# A helical minibinder on the surface loops of glutathione peroxidase

The starting design is an 89-residue minibinder that lays two helices across a group of loops on its target, glutathione peroxidase.

Target sequence: MSIYEYTVTKANHESYSLAEYKNQVVLIVNTASECGFTKQFDGLEKLYQEYKGQGFTVLGFPCNQFGGQEPGSGAEAEQNCRLNYGVTFPIHEKIEVNGDNAHPLFKYIKEETKGIMGSKIKWNFTKFLVDRQGNVVARFAPTTTPEQLKKHIEKYL

Starting binder: HLSPRQRRRRRRLRRYYRNVQKERAESIRDFFRDIRKILAKAEKIKSGPNPEAELEELIELAEESVKEHAATLAEQENILAKIEAELAQ

Folding the sequences together gives this model.
Amino acid sequence: MSIYEYTVTKANHESYSLAEYKNQVVLIVNTASECGFTKQFDGLEKLYQEYKGQGFTVLGFPCNQFGGQEPGSGAEAEQNCRLNYGVTFPIHEKIEVNGDNAHPLFKYIKEETKGIMGSKIKWNFTKFLVDRQGNVVARFAPTTTPEQLKKHIEKYL
Amino acid sequence: HLSPRQRRRRRRLRRYYRNVQKERAESIRDFFRDIRKILAKAEKIKSGPNPEAELEELIELAEESVKEHAATLAEQENILAKIEAELAQ
């Protein structure tokens, strides 16, 4: 099982298969444009720019389930990220990440990183690292900064 | 004296405040539930065949869980404080 079995939808409503990212390292992040961690968009963009030439990408998924900090559409979230933080990596439609209506991709990556306490995502800017074969290899807390992710990303490049 | 638009905004802020309070209460219950699971696992490991290595692994998992809970509670408290400040104006 891998992330390549899943289809996602960009903020412009264009759907695509994650198999597109075969042989790339992928960082999957649930985001919110009004969260206290929104400065992490700068760091995420820096990671993307630094490593994209070595087969790395970041996939942002707007989500309103934590503190109600993503009230608008995915298109509004994408515009906000682009205008305020210069984000160039893909931003997707707004989704749920917990509960019965969680996006299938998030149900999968949560289960792959489930610890003894369960899989539930607890806040905005939780990060999931995926290797070049589509295997989910790590999950990082919201307080783990993009800079702190460098050594983990480099392990799989 | 508040305008109709200002009154609607304050009602929205009060509703938002209560929603975040409810979310915070649930997050606190989740934290203590996770603590109970960690303690139960530790007891099983101590009675099992390889306690030193398994307890070390459990501690690392617990530390990551605590980081996630701490981040959640801090952000919820920050939201509540900002709303309180705006409503006090």

All structures and binding effects described here are computed estimates that still await experimental testing.

On binder helix 1, Tyr16 and Glu23 hydrogen-bond to the backbone of target Gly67, while Glu26 and Asp30 form salt bridges with target Lys120. Both helices touch target Ile116 and Met117. Helix 2 continues past target Lys122 and Pro142 to the target's aromatic Phe37 and Trp123.

Each variant is made from the best design so far, called the reference, and compared with it.

## Both helices around target Trp123

The first variant combines E23N, K41E and A71M, and is predicted to impair binding severely. In the reference, binder Glu23 lies against target Phe66 and Trp123, binder Lys41 against target Ile116, and binder Ala71 against target Pro142. The variant cannot be placed reliably on the target, and the loss cannot be assigned to any one mutation.

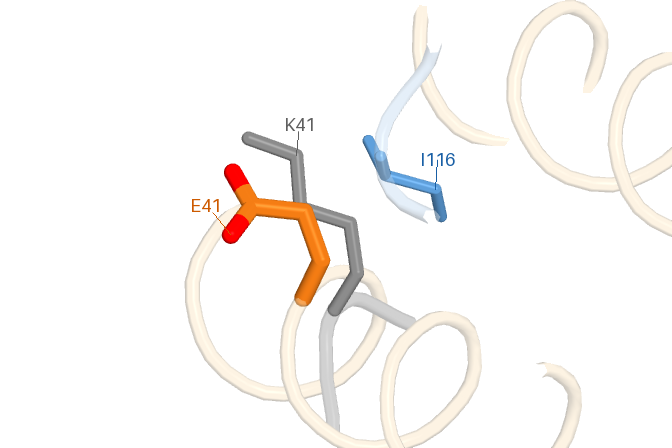
K41E beside target Ile116, overlaid on the reference pose, with the old side chain gray, the new one orange and the target blue. These views use one predicted model apiece and draw its polar contacts as dashes; the description keeps to bonds found in a majority of the models.

T72W, on helix 2, is expected to hurt badly. Binder Thr72 sits against target Lys122 and Trp123 and hydrogen-bonds to the lysine's backbone. With tryptophan there, no convincing complex emerges, perhaps because the indole is too large for the space.

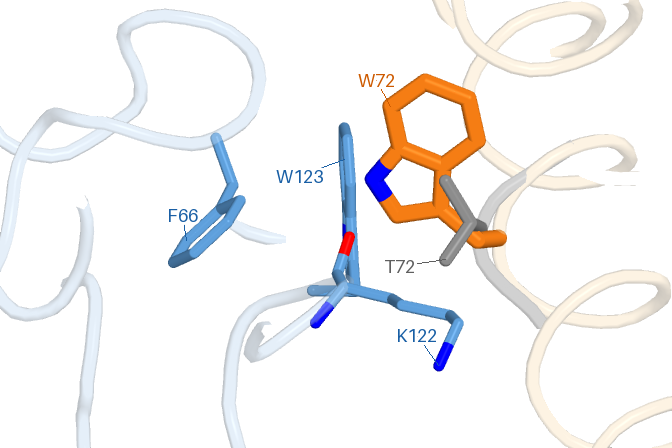
T72W overlaid on the reference pose, with target Phe66, Lys122 and Trp123.

T72D is also predicted to impair binding greatly, leaving the binder's position uncertain. Aspartate is close to threonine in size, so bulk is an unlikely cause. Partly burying a carboxylate against target Trp123 probably costs more than the neighboring target lysine can repay.

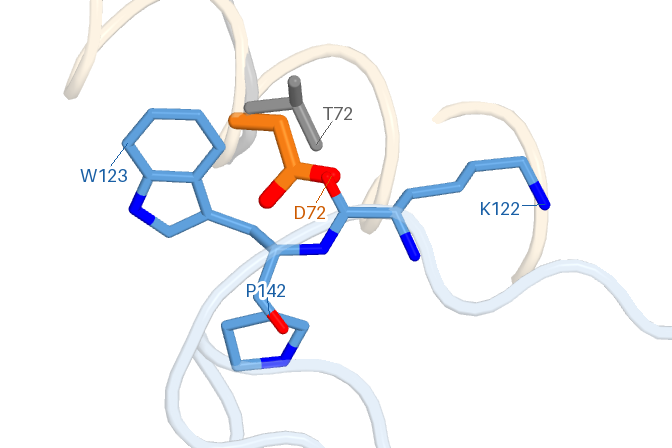
T72D overlaid on the reference pose, with target Lys122, Trp123 and Pro142.

Together, V20F, D34F and E75D are expected to hurt severely. On helix 1, Val20 only grazes target Gly67 and Asp34 rests on target Met117. On helix 2, Glu75 lies along target Phe37 and Trp123 and hydrogen-bonds to the backbone of target Gly36. The shorter acid may fall short, or the new rings may crowd the loops, but there is no dependable model to decide.

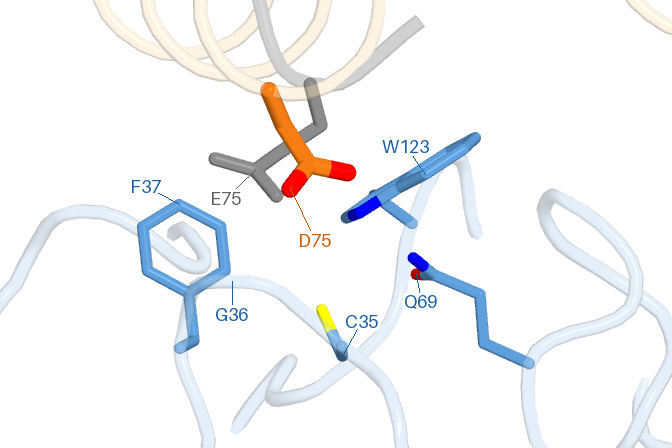
E75D overlaid on the reference pose, near target Gly36, Phe37 and Trp123.

E23F alone is predicted to impair binding sharply. A ring might seem suited to target Phe66 and Trp123, yet the variant finds no well-defined fit. Phenylalanine cannot make the glutamate's hydrogen bond to target Gly67, which plausibly contributes to the loss.

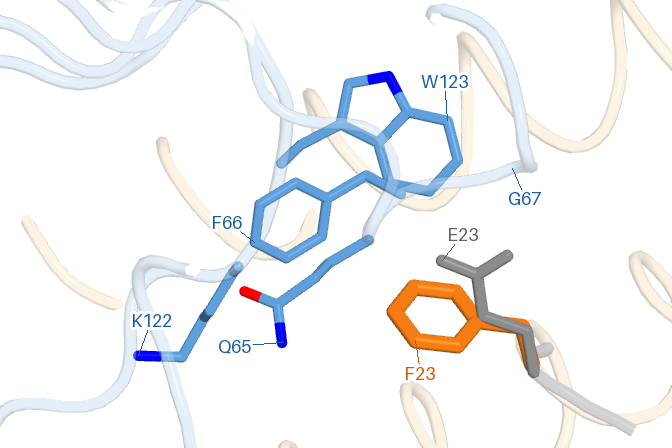
E23F among target Phe66, Gly67 and Trp123.

The combination of D34R, E75W and Q76R is expected to hurt greatly. It enlarges the binder side chains at position 34, beside target Met117, and at 75 and 76, beside target Trp123, and yields no trustworthy bound arrangement. Crowding is one possible cause, and added positive charge near the target's lysines is another.

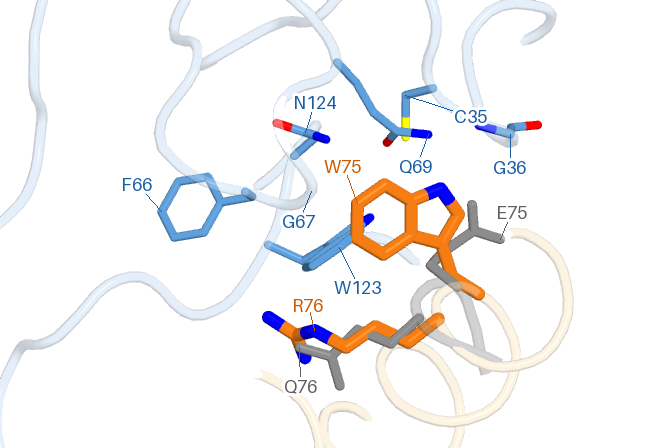
E75W and Q76R overlaid on the reference pose, near target Gly36, Phe66, Gln69 and Trp123.

With K37R, L61E and E75K, the predicted impairment is again large, and the binding geometry is unresolved. In the reference, binder Lys37 brushes target Ile116 and Met117, and binder Leu61 just reaches that methionine. The mutations put an acid near this nonpolar patch and reverse the charge of the residue that bonds to target Gly36. Either could be costly.

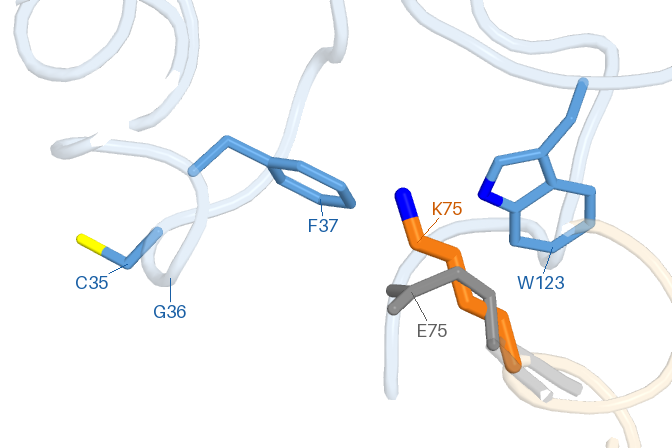
E75K with target Cys35, Gly36, Phe37 and Trp123.

## Helix 2 near target Phe37 and Pro142

A variant carrying A71W, T72V and I79Q is predicted to impair binding. Binder Trp71 trades the alanine's contact with target Pro142 for target Trp123 and Thr143. Binder Val72 keeps the threonine's packing without its hydrogen bond, and binder Gln79 holds target Trp123 but loses target Gln69. Among other shifts, binder Glu68 loses its salt bridges to target Lys122 and Arg139, while binder Asp34 gains one to that lysine. The separate costs cannot be disentangled.

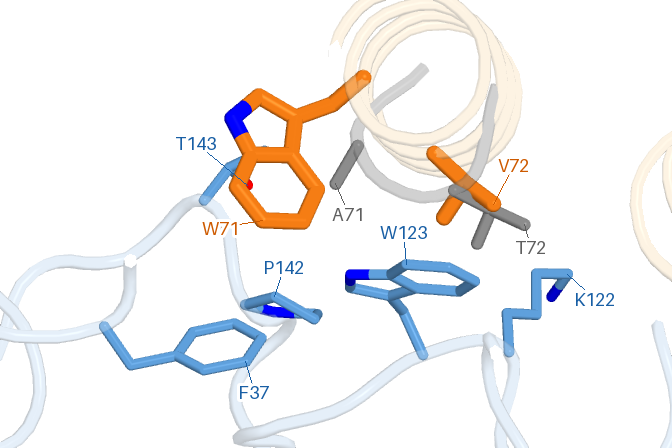
A71W and T72V with target Phe37, Lys122, Trp123, Pro142 and Thr143.

A71M on its own is predicted to improve binding greatly, and this variant becomes the reference. Where alanine touches only target Pro142, methionine also reaches target Phe37, Trp123 and Thr143. Its flexible, nonpolar chain appears to fill space that alanine leaves empty. Nearby, target Lys122 switches its salt bridge from binder Glu68 to binder Asp34. The first variant also carries A71M, so its companion mutations evidently mask the benefit.

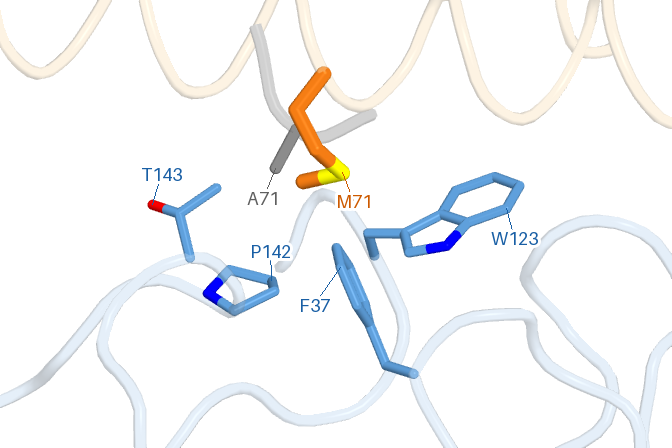
A71M with target Phe37, Trp123, Pro142 and Thr143.

## Helix 1 at target Ile116

Added to the new reference, K41E is expected to hurt severely. Binder Lys41 leans on target Ile116, whereas the glutamate variant has no reliable placement. Lysine's longer hydrocarbon stem or its charge may matter, though this contact hardly explains so large an effect. The result suggests that K41E contributes to the first variant's loss.

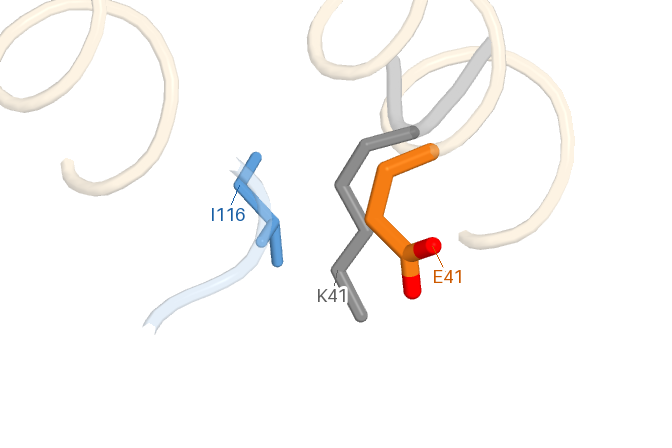
K41E overlaid on the reference pose, next to target Ile116.

## The middle of helix 2

K67Q, M71Y and T72L together are predicted to leave binding about unchanged, and are not kept. Binder Gln67 gives up the lysine's contact with target Thr143, and binder Tyr71 retains the methionine's partners except target Pro142. Binder Thr72 touches only target Trp123 in this reference; leucine adds target Lys122, which also gains a hydrogen bond from binder His69. Gains and losses may cancel.

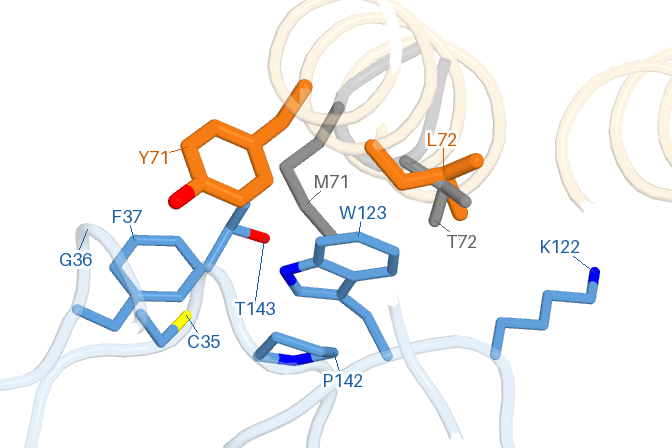
M71Y and T72L with target Phe37, Lys122, Trp123, Pro142 and Thr143.

E64D is expected to make little difference, so the reference stands. Neither acid makes lasting contact with the target, and the charge is conserved.

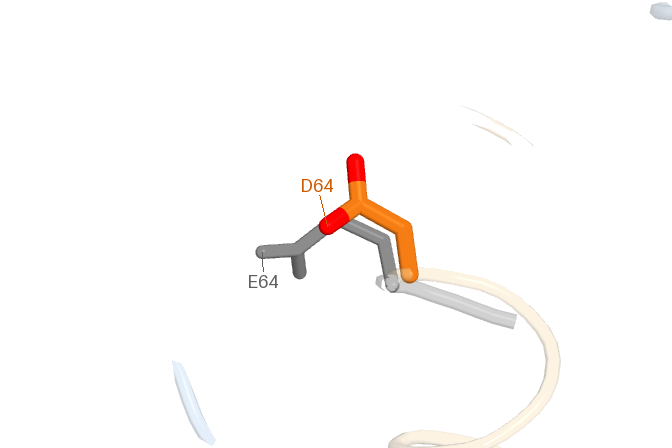
E64D, with no target residue near enough to be drawn.

M71F is predicted to impair binding. The ring still meets target Phe37, Trp123 and Thr143 but misses Pro142, and the salt bridge of target Lys122 returns from binder Asp34 to binder Glu68. A rigid ring probably follows this surface less well than methionine does. Tryptophan and tyrosine miss the proline too, and the tyrosine variant's other mutations may offset a similar cost.

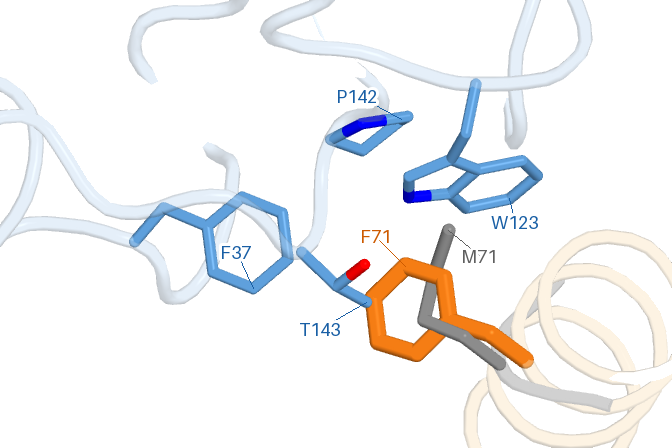
M71F with target Phe37, Trp123, Pro142 and Thr143.

The set K22R, I38V and T72V is expected to help, and all three pass into the reference. Binder position 22 stays clear of the target, and position 38 touches target Met117 before and after. Binder Val72 adds contact with target Lys122 while keeping Trp123. Replacing threonine's hydroxyl with a methyl may suit the lysine's stem and the indole, but no variant isolates T72V, and it also occurs in the unfavorable combination with A71W and I79Q.

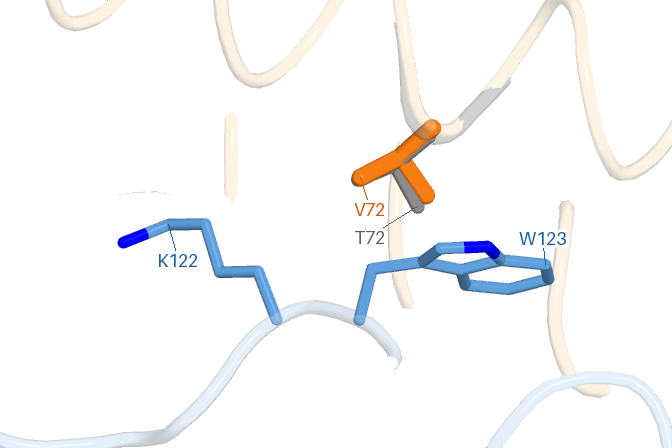
T72V with target Lys122 and Trp123.

## Helix 1 at target Phe66 and Gly67

E23R is expected to hurt and is not retained. Binder Glu23 rests on target Phe66 and bonds to the backbone of target Gly67, whereas arginine finds no stable partner. The salt bridge from binder Glu26 to target Lys120 also disappears. As with E23F, the result suggests that this loop favors a well-placed hydrogen-bond acceptor.

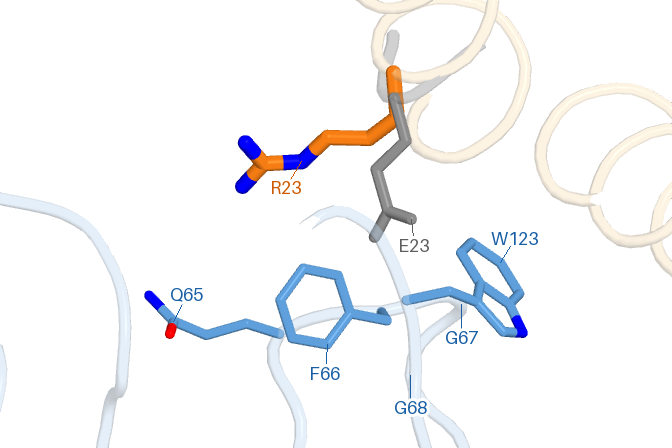
E23R near target Gln65, Phe66, Gly67 and Trp123.

## The interface as a whole

The best design carries K22R, I38V, A71M and T72V, which together are predicted to improve binding greatly over the start.

Final binder: HLSPRQRRRRRRLRRYYRNVQRERAESIRDFFRDIRKVLAKAEKIKSGPNPEAELEELIELAEESVKEHAMVLAEQENILAKIEAELAQ

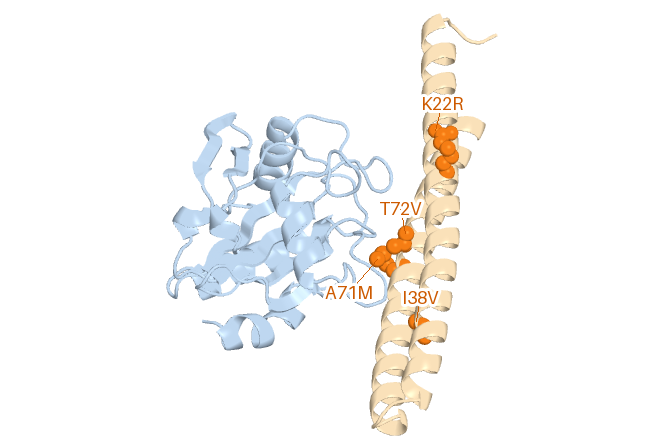
The final complex, with the target pale blue, the binder pale orange and the side chains that differ from the start as orange spheres.

The predictions favor a binder that covers the surface around target Trp123 with nonpolar side chains of moderate size. The clearest preference is methionine at binder position 71, spanning target Phe37 to Pro142, over alanine or phenylalanine. Position 72 accommodates threonine, valine or leucine, with valine in the best design; tryptophan and aspartate are best avoided there.

Around this center, the predictions favor keeping binder Glu23 against the target's Gly67 backbone and binder Lys41 against target Ile116, and they disfavor reversing either charge. Binder Glu75 and Leu61 also seem worth preserving, although they change only in combinations. The favored design completes the interface with acids at binder positions 26, 30 and 34 facing target Lys120 and Lys122, and aliphatic side chains at binder positions 38 and 61 against target Met117.